# Charge and fit in a minibinder for a phosphopantetheinyl transferase

A tryptophan stands out in this binding site, offering a broad, nonpolar ring amid arginines and acidic side chains. It belongs to our target, a 4'-phosphopantetheinyl transferase domain-containing protein from Sphingomonas, and the sequence shown may be just one domain of that protein.

Target sequence: MTPHWHDGPLDGLIWDGASPMIWRVDDPGRGRREPLVTRLLHHVSAATVTLARNSEGKPEVLSPNGWHISLSGRAGLCLIAAARQPVAVDRETIDDSPPLWDMMTAREAAEVRAACAPLQARQWLRRWTIKEAHAKLIGTPRRIAPEAIETRLIDPIRATAAHQGVSQCWTREQDGAIETVAFWAEAA

Starting minibinder, 64 residues: MTEEEKEEVLKEYEEAKESIKKAKENGEDVNDDDIEKFVNKLAKRVVKILDMTLEEVVKDIFKQ

Backbone model:
């Protein structure tokens, strides 16, 4: 299942009835993104949308039933994810900060060290966004050590992450940021 | 981690608490994704040194 990325105004967005939708839009700020969720879901379903906050303070869709959401904002832009299955997103600005080696498994660290020196920081940041998205997918991101989540890079845009389940992950670099979406892999 | 790296992390921890305290005293909004992401990343380093959970470290930084 491939996520559908949509940037900017909702005009022309047509939901295919299945794919996770990832809407990138100007960020009104943390705690002020709920109207964007309402606009997206109304646009694709024409339904009246009711939101609430869970025990962690994160927005959830009460109606219509069966929608899962995830929000992530950084550097003036935010991602609004909506899907018919659990979904998580993370957006991180790109910088050249060196890898945090103790936040990776031994295999991950070895793979980052094997990359050419100028690419190590970027591979680390990509794995970091995957770990953050996967932790959000579990639902207790502040209780999971990053090195407990093992990432495996498949190609420049696809990856998996494993901890308490396996997620399929999609990353892209866009406008100075890495953006990651994660959803649970289907059982075989 | 070397002892020098631990000292730097703990220094950053105290500086983050001071920065949050000053921001609140100045009436600045600390409910911001950039602040949260910075604090969460720092907290994941701090828990490797102190006998605290990630949640406890984050709460300690923001309670200022």
């Amino acid at each position: 299942m491939t996520p559908h990325w949509h940037d900017g105004p909702l005009d022309g967005l047509i939901w295919d009835g299945a794919s996770p939708m990832i809407w990138r839009v100007d960020d009104p700020g943390r705690g002020r993104r709920e109207p964007l969720v309402t606009r997206l879901l109304h646009h694709v379903s024409a339904a009246t949308v009711t939101l609430a906050r869970n025990s962690e303070g994160k927005p959830e869709v009460l109606s219509p039933n069966g929608w899962h959401i995830s929000l992530s904002g950084r550097a003036g832009l935010c991602l609004i994810a909506a899907a018919r299955q659990p979904v998580a997103v993370d957006r991180e600005t790109i910088d050249d900060s060196p890898p945090l080696w103790d936040m990776m498994t031994a295999r991950e660290a070895a793979e980052v060290r094997a990359a050419c020196a100028p690419l190590q920081a970027r591979q680390w940041l990509r794995r970091w966004t995957i770990k953050e998205a996967h932790a959000k997918l579990i639902g207790t991101p502040r209780r999971i050590a990053p090195e407990a989540i093992e990432t495996r890079l498949i190609d420049p845009i696809r990856a998996t992450a494993a901890h308490q389940g396996v997620s399929q992950c999609w990353t892209r670099e866009q406008d100075g940021a890495i953006e990651t979406v994660a959803f649970w892999a289907e059982a075989a | 981690m070397t002892e020098e790296e631990k000292e730097e992390v703990l220094k950053e921890y105290e500086e983050a608490k001071e920065s949050i305290k000053k921001a609140k005293e100045n009436g600045e909004d600390v409910n911001d994704d950039d602040i949260e992401k910075f604090v969460n990343k720092l907290a994941k380093r701090v828990v490797k040194i102190l006998d605290m959970t990630l949640e406890e470290v984050v709460k300690d930084i923001f309670k200022q």

All structures and binding outcomes here are computer predictions, and none has been measured.

The binder meets the target mainly through its second helix. Near the start of that helix, the acidic D33, D34 and E36 form salt bridges with target R33, R74 and R30, respectively. Farther along, the charges reverse: binder K37 pairs with target D90 and E92, K44 with target E132, and K48 with target E147. Binder K41 and K44 lie against the target tryptophan, W128. From the third helix, L54 and E55 reach target R142 and R143.

Each mutant is made from the running best and compared with it, beginning with the starting design.

## 1. K37→W + K41→D

For the K37→W + K41→D variant, the predicted binding affinity declines. Both lysines sit in helix 2, where K37 pairs with target D90 and E92, and K41 rests against target L100 and W128. The mutant has no reliable pose, so its contacts are unknown.

Tryptophan cannot replace a salt bridge, and aspartate brings a short, negative side chain near an acidic patch. Either could be costly, but their effects cannot be separated here. Neither swap is kept.

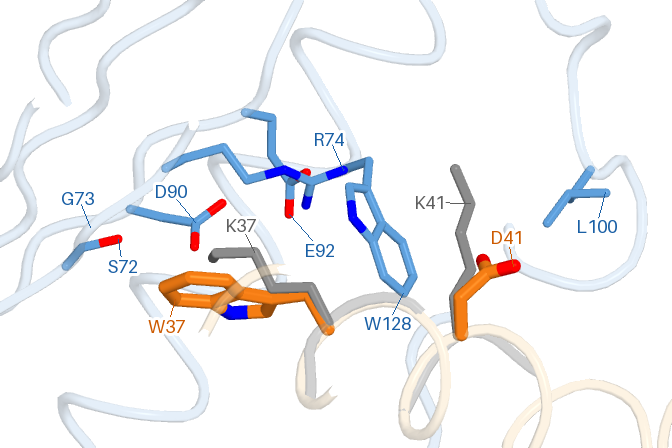
K37→W + K41→D laid onto the earlier pose near target R74, D90, E92, L100 and W128, with old side chains gray, new ones orange and target residues blue. In every panel, a dashed line is a polar contact in that particular model; the description keeps to bonds found in a majority of the models.

## 2. K37→E + K44→E

When K37→E + K44→E is modeled, the complex with the target is destabilized. Again K37 loses its positive charge, now together with binder K44, which lies against target M103, W128 and P146 and pairs with target E132.

No dependable placement emerges for the mutant. In the old pose, both glutamates would face target carboxylates, so a likely explanation is that attraction turns into repulsion. The starting design remains the running best.

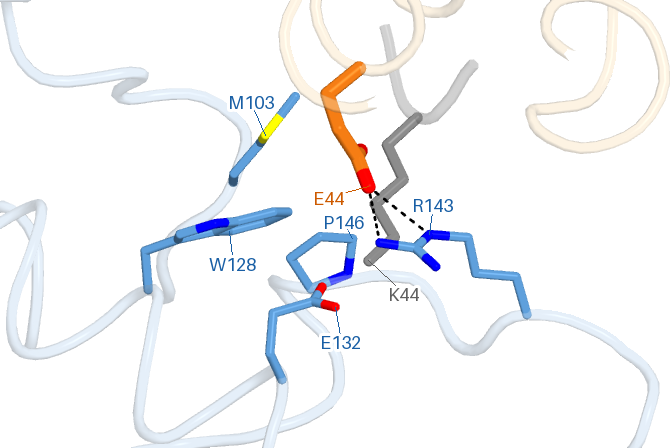
K44→E with target M103, W128, E132, R143 and P146.

## 3. D32→N

Assuming the binder acquires D32→N, the complex is expected to be far more stable. Position 32 lies in the loop before helix 2, and both aspartate and asparagine only graze target R30. Elsewhere, binder D34 gains a hydrogen bond to the backbone of target A75, while binder K37 gains one to the backbone of target G73 and loses its salt bridge with target E92.

The contacts of position 32 do not explain so large a gain. Removing a charge beside the binder's own D33 and D34 may help the start of the helix settle against the target. This mutant becomes the running best.

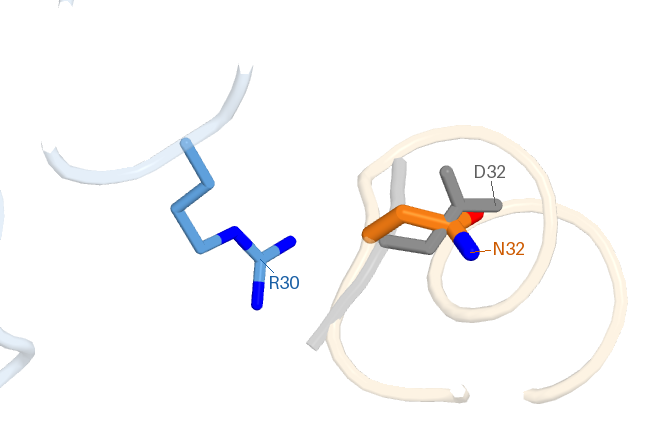
D32→N beside target R30.

## 4. K48→G

For the K48→G variant, the computed affinity declines sharply. Late in helix 2, K48 lies against target D102, hydrogen-bonds to that residue's backbone and forms a salt bridge with target E147.

The mutant cannot be placed with confidence. Glycine has no side chain to make these contacts and also tends to loosen a helix, so both effects may contribute. The lysine stays.

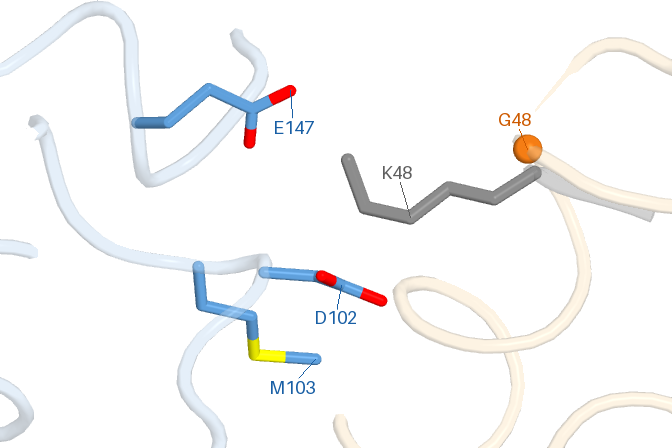
K48→G with target D102, M103 and E147.

## 5. E55→D

When E55→D is modeled, the stability of the complex is essentially unaffected. In the running best, E55 on helix 3 only brushes target R142 and R143. The shorter aspartate keeps the negative charge and forms a salt bridge with R142.

A new salt bridge need not bring a net gain, perhaps because pairing charges costs them some hydration and freedom of movement. The swap is not carried forward.

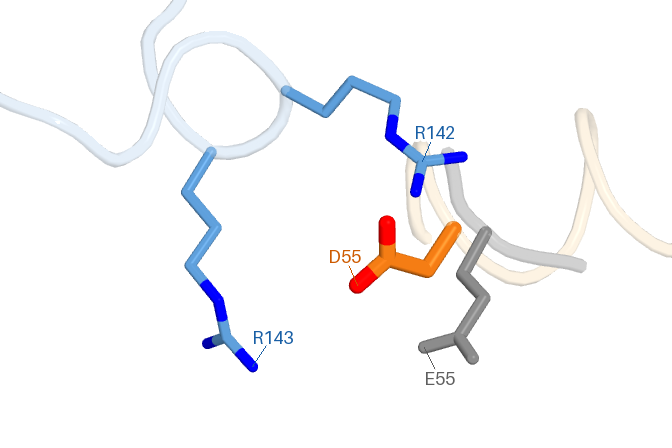
E55→D beside target R142 and R143.

## 6. K41→R

Assuming the binder acquires K41→R, the complex is predicted to be less stable. The lysine, midway along helix 2, rests on target L100 and W128. Arginine preserves that packing and adds a salt bridge with target E92.

The contacts alone therefore do not account for the decline. The broad guanidinium group may suit this space less well than the slender end of lysine. The running best keeps K41.

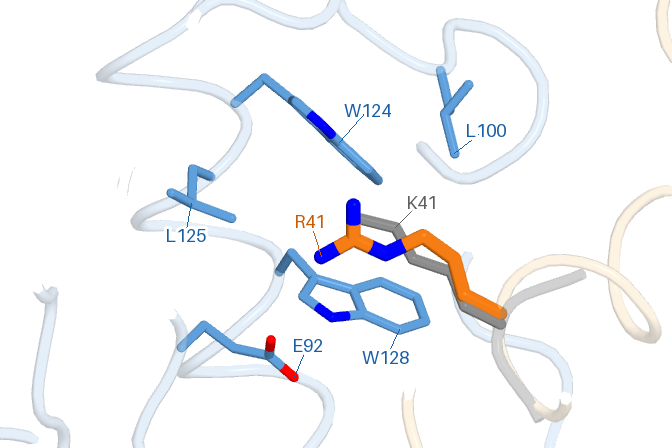
K41→R with target E92, L100, W124, L125 and W128.

## 7. E55→R

For the E55→R variant, the predicted affinity falls steeply. The glutamate makes only glancing contact with target R142 and R143, yet with arginine in its place the binder has no trustworthy pose.

Compare mutant 5, where another acid is tolerated. Together, the results suggest that a positive charge here is repelled by the target's neighboring arginines. Even a lightly engaged position can restrict the choice of side chain, and E55 is retained.

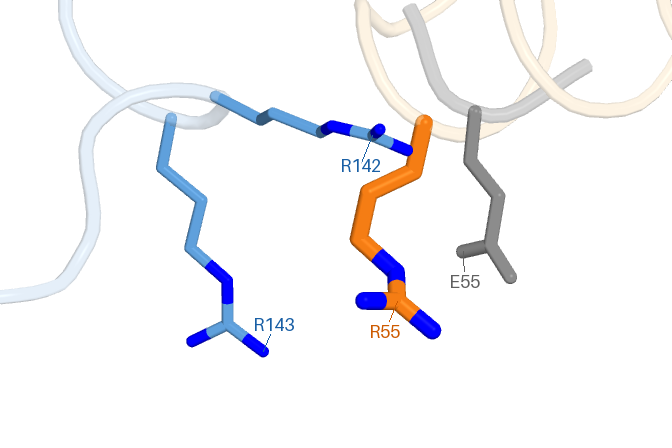
E55→R beside target R142 and R143.

## 8. E36→L

When E36→L is modeled, the complex is destabilized. E36, in the acidic stretch of helix 2, forms a salt bridge with target R30. Leucine instead leans against that arginine, and binder D33 also picks up packing against it.

An arginine has a hydrocarbon stem that can accept a nonpolar neighbor, but here such contact apparently does not repay the lost charge pairing. The swap is dropped.

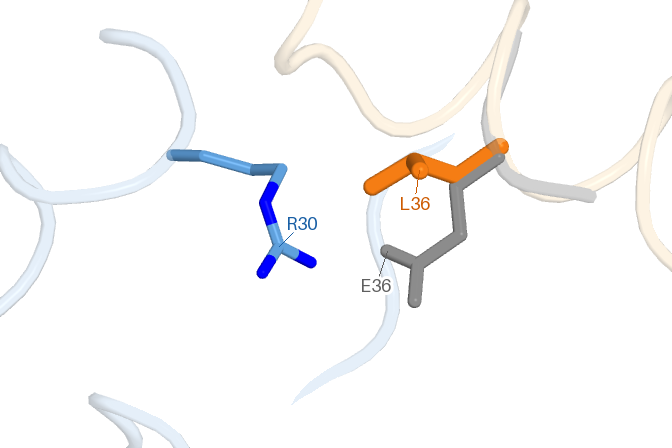
E36→L beside target R30.

## 9. D34→Q + K37→E

Assuming the binder acquires D34→Q + K37→E, the complex is expected to be far less stable. Binder D34 lies against target R74, pairs with its charge and hydrogen-bonds to the backbone of target A75. One turn along, K37 pairs with target D90 and hydrogen-bonds to target S72 and the backbones of target G73 and R91.

The mutant's pose is too uncertain to read. Glutamine lacks the charge for a salt bridge, and glutamate can neither donate lysine's hydrogen bonds nor pair with an acid. Every mutant so far that replaces K37 fares worse, but each has a second swap, so the lysine's own share is unresolved. The running best is unchanged.

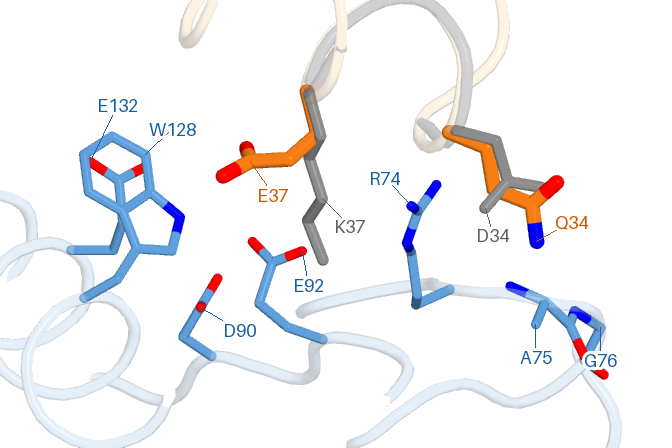
D34→Q + K37→E laid onto the earlier pose, with target R74, A75, D90 and E92 among the residues drawn.

## 10. F38→D

For the F38→D variant, the predicted affinity improves. The phenylalanine in helix 2 has no lasting contact with the target, whereas aspartate forms a salt bridge with target R74.

Positions 34 and 38 are about a helical turn apart, so the binder can now present both acids to the same arginine. That added pairing plausibly explains the gain. F38→D joins D32→N in the running best.

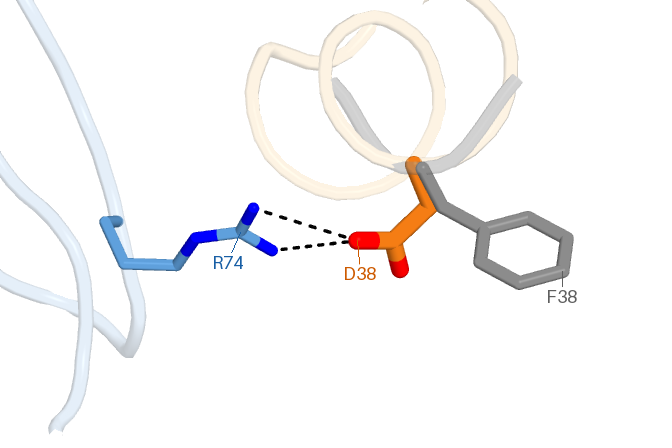
F38→D beside target R74.

## 11. L54→F

When L54→F is modeled, the complex is about as stable as before. Leucine and phenylalanine at this helix 3 position both rest against target R142.

Small adjustments appear elsewhere. Binder M1 and K41 gain packing against target D102 and L100, respectively, and binder N32 gains a backbone hydrogen bond with target R30. Meanwhile, binder K44 loses its packing against target W128, as does binder K48 against target D102. These changes may roughly cancel, and the swap is not kept.

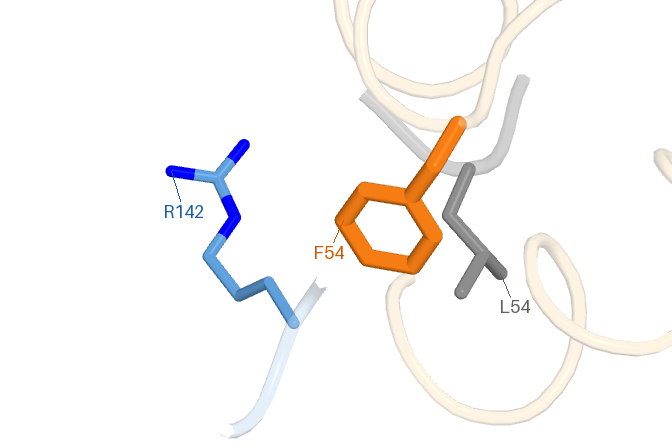
L54→F beside target R142.

## 12. D38→I

Assuming the binder acquires D38→I, the complex is predicted to be less stable. The salt bridge with target R74 disappears, and isoleucine hardly reaches that arginine. Binder K37 also parts from target R74, losing both some packing and a close approach of like charges.

Aspartate now outperforms both phenylalanine and isoleucine at position 38, which supports the inference that its charge is what helps. D38 stays.

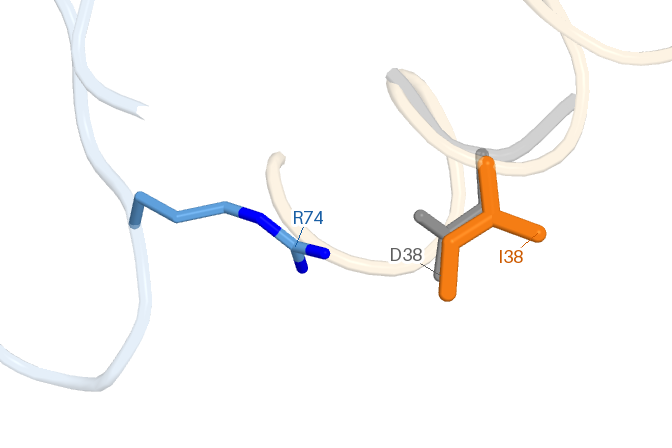
D38→I beside target R74.

## 13. E12→Q + L54→Q

For the E12→Q + L54→Q variant, the computed affinity improves. Position 12, in helix 1, has no persistent target contact before or after. At position 54, glutamine lies against target R142 as leucine does, and adds a hydrogen bond to the backbone of target I144.

Elsewhere, binder M1 settles against target D102, and binder R45 forms a salt bridge with the same residue. Binder K44 trades its salt bridge with target E132 for a hydrogen bond to the backbone of target P141.

The new bond from Q54 is a tempting explanation, but E12→Q changes the binder's net charge, and neither swap is tested alone. Both enter the running best.

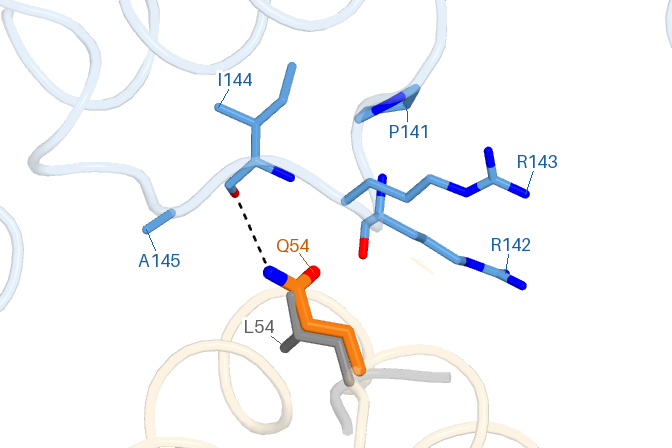
L54→Q with target P141, R142, R143, I144 and A145.

## 14. K48→D

When K48→D is modeled, the complex is strongly destabilized. The lysine's salt bridge with target E147 is gone, along with its packing and hydrogen bond at target D102. Aspartate instead puts a negative charge close to that acidic residue.

The whole binder shifts. Its D29 and D33 now pair with target R53 and K58, respectively, and its N32 lies against target R30. Binder N31 and D33 lose their bonds to that arginine, and binder M1 leaves target D102. Since glycine also does badly at position 48, losing the lysine's contacts is probably costly in itself, quite apart from any repulsion. K48 is retained.

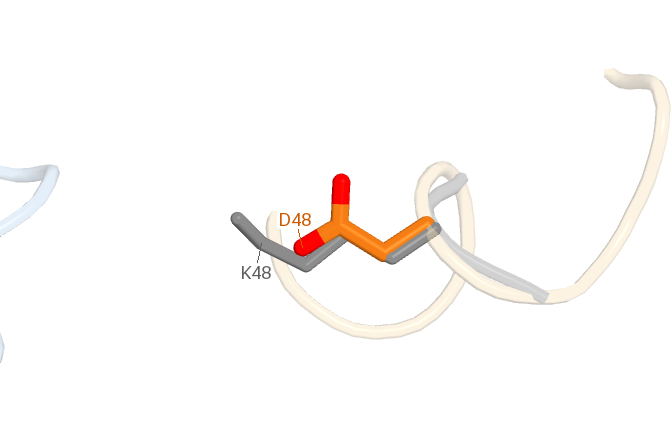
K48→D with the old binder laid onto the new pose, where no target residue is near enough to be drawn.

## 15. N31→D

Assuming the binder acquires N31→D, the complex is expected to be about as stable as before. In the loop before helix 2, the hydrogen bond from N31 to target R30 becomes a salt bridge. Across the interface, binder Q54 loses its hydrogen bond to the backbone of target I144, which may offset any benefit. The swap is not carried forward.

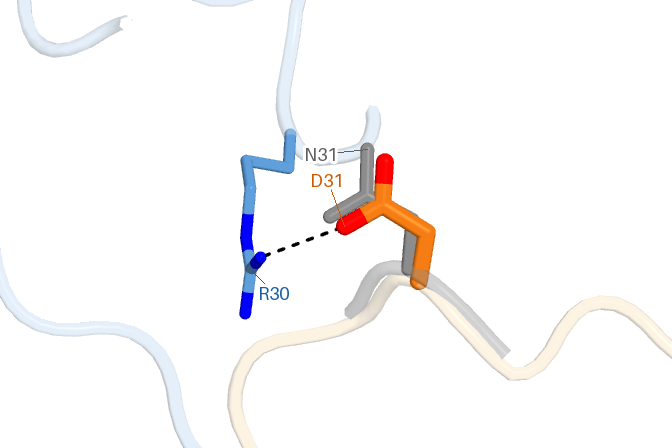
N31→D beside target R30.

## The overall best design

Mutant 13 is the overall best. It carries E12→Q + D32→N + F38→D + L54→Q and is predicted to bind far better than the starting design, with a confidently modeled interface.

Final sequence: MTEEEKEEVLKQYEEAKESIKKAKENGEDVNNDDIEKDVNKLAKRVVKILDMTQEEVVKDIFKQ

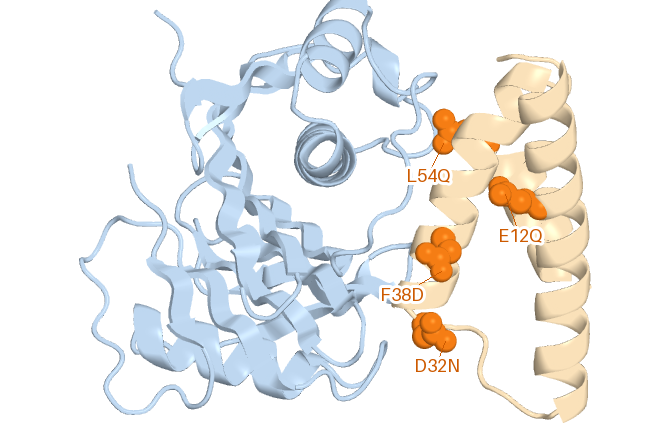
The whole final complex, with the target pale blue, the binder pale orange and the side chains that differ from the start shown as orange spheres.

## What this target wants from a binder

The predictions favor a helix whose charges complement the site. Acids at binder positions 33, 34, 36 and 38 meet target R30, R33 and R74, with binder E36 also reaching target R142. In the preceding loop, neutral asparagine is much preferred to aspartate at position 32, while position 31 accepts either.

The favored design uses long, positive side chains for the target's acidic and nonpolar patches. Binder K37 reaches target D90 and nearby backbone, K41 and K44 cover target W128, and R45 and K48 engage target D102, with K48 also pairing with target E147. The evidence is most direct for lysine at 48, and for lysine over arginine at 41. On helix 3, the predictions support either acid at 55 and glutamine at 54, though the latter is tested only alongside binder Q12.

The predictions disfavor glycine or aspartate at binder position 48, arginine at 55 and nonpolar replacements for the acids at 36 and 38. On the less direct evidence of paired swaps, acids at 37 and 44 are also best avoided.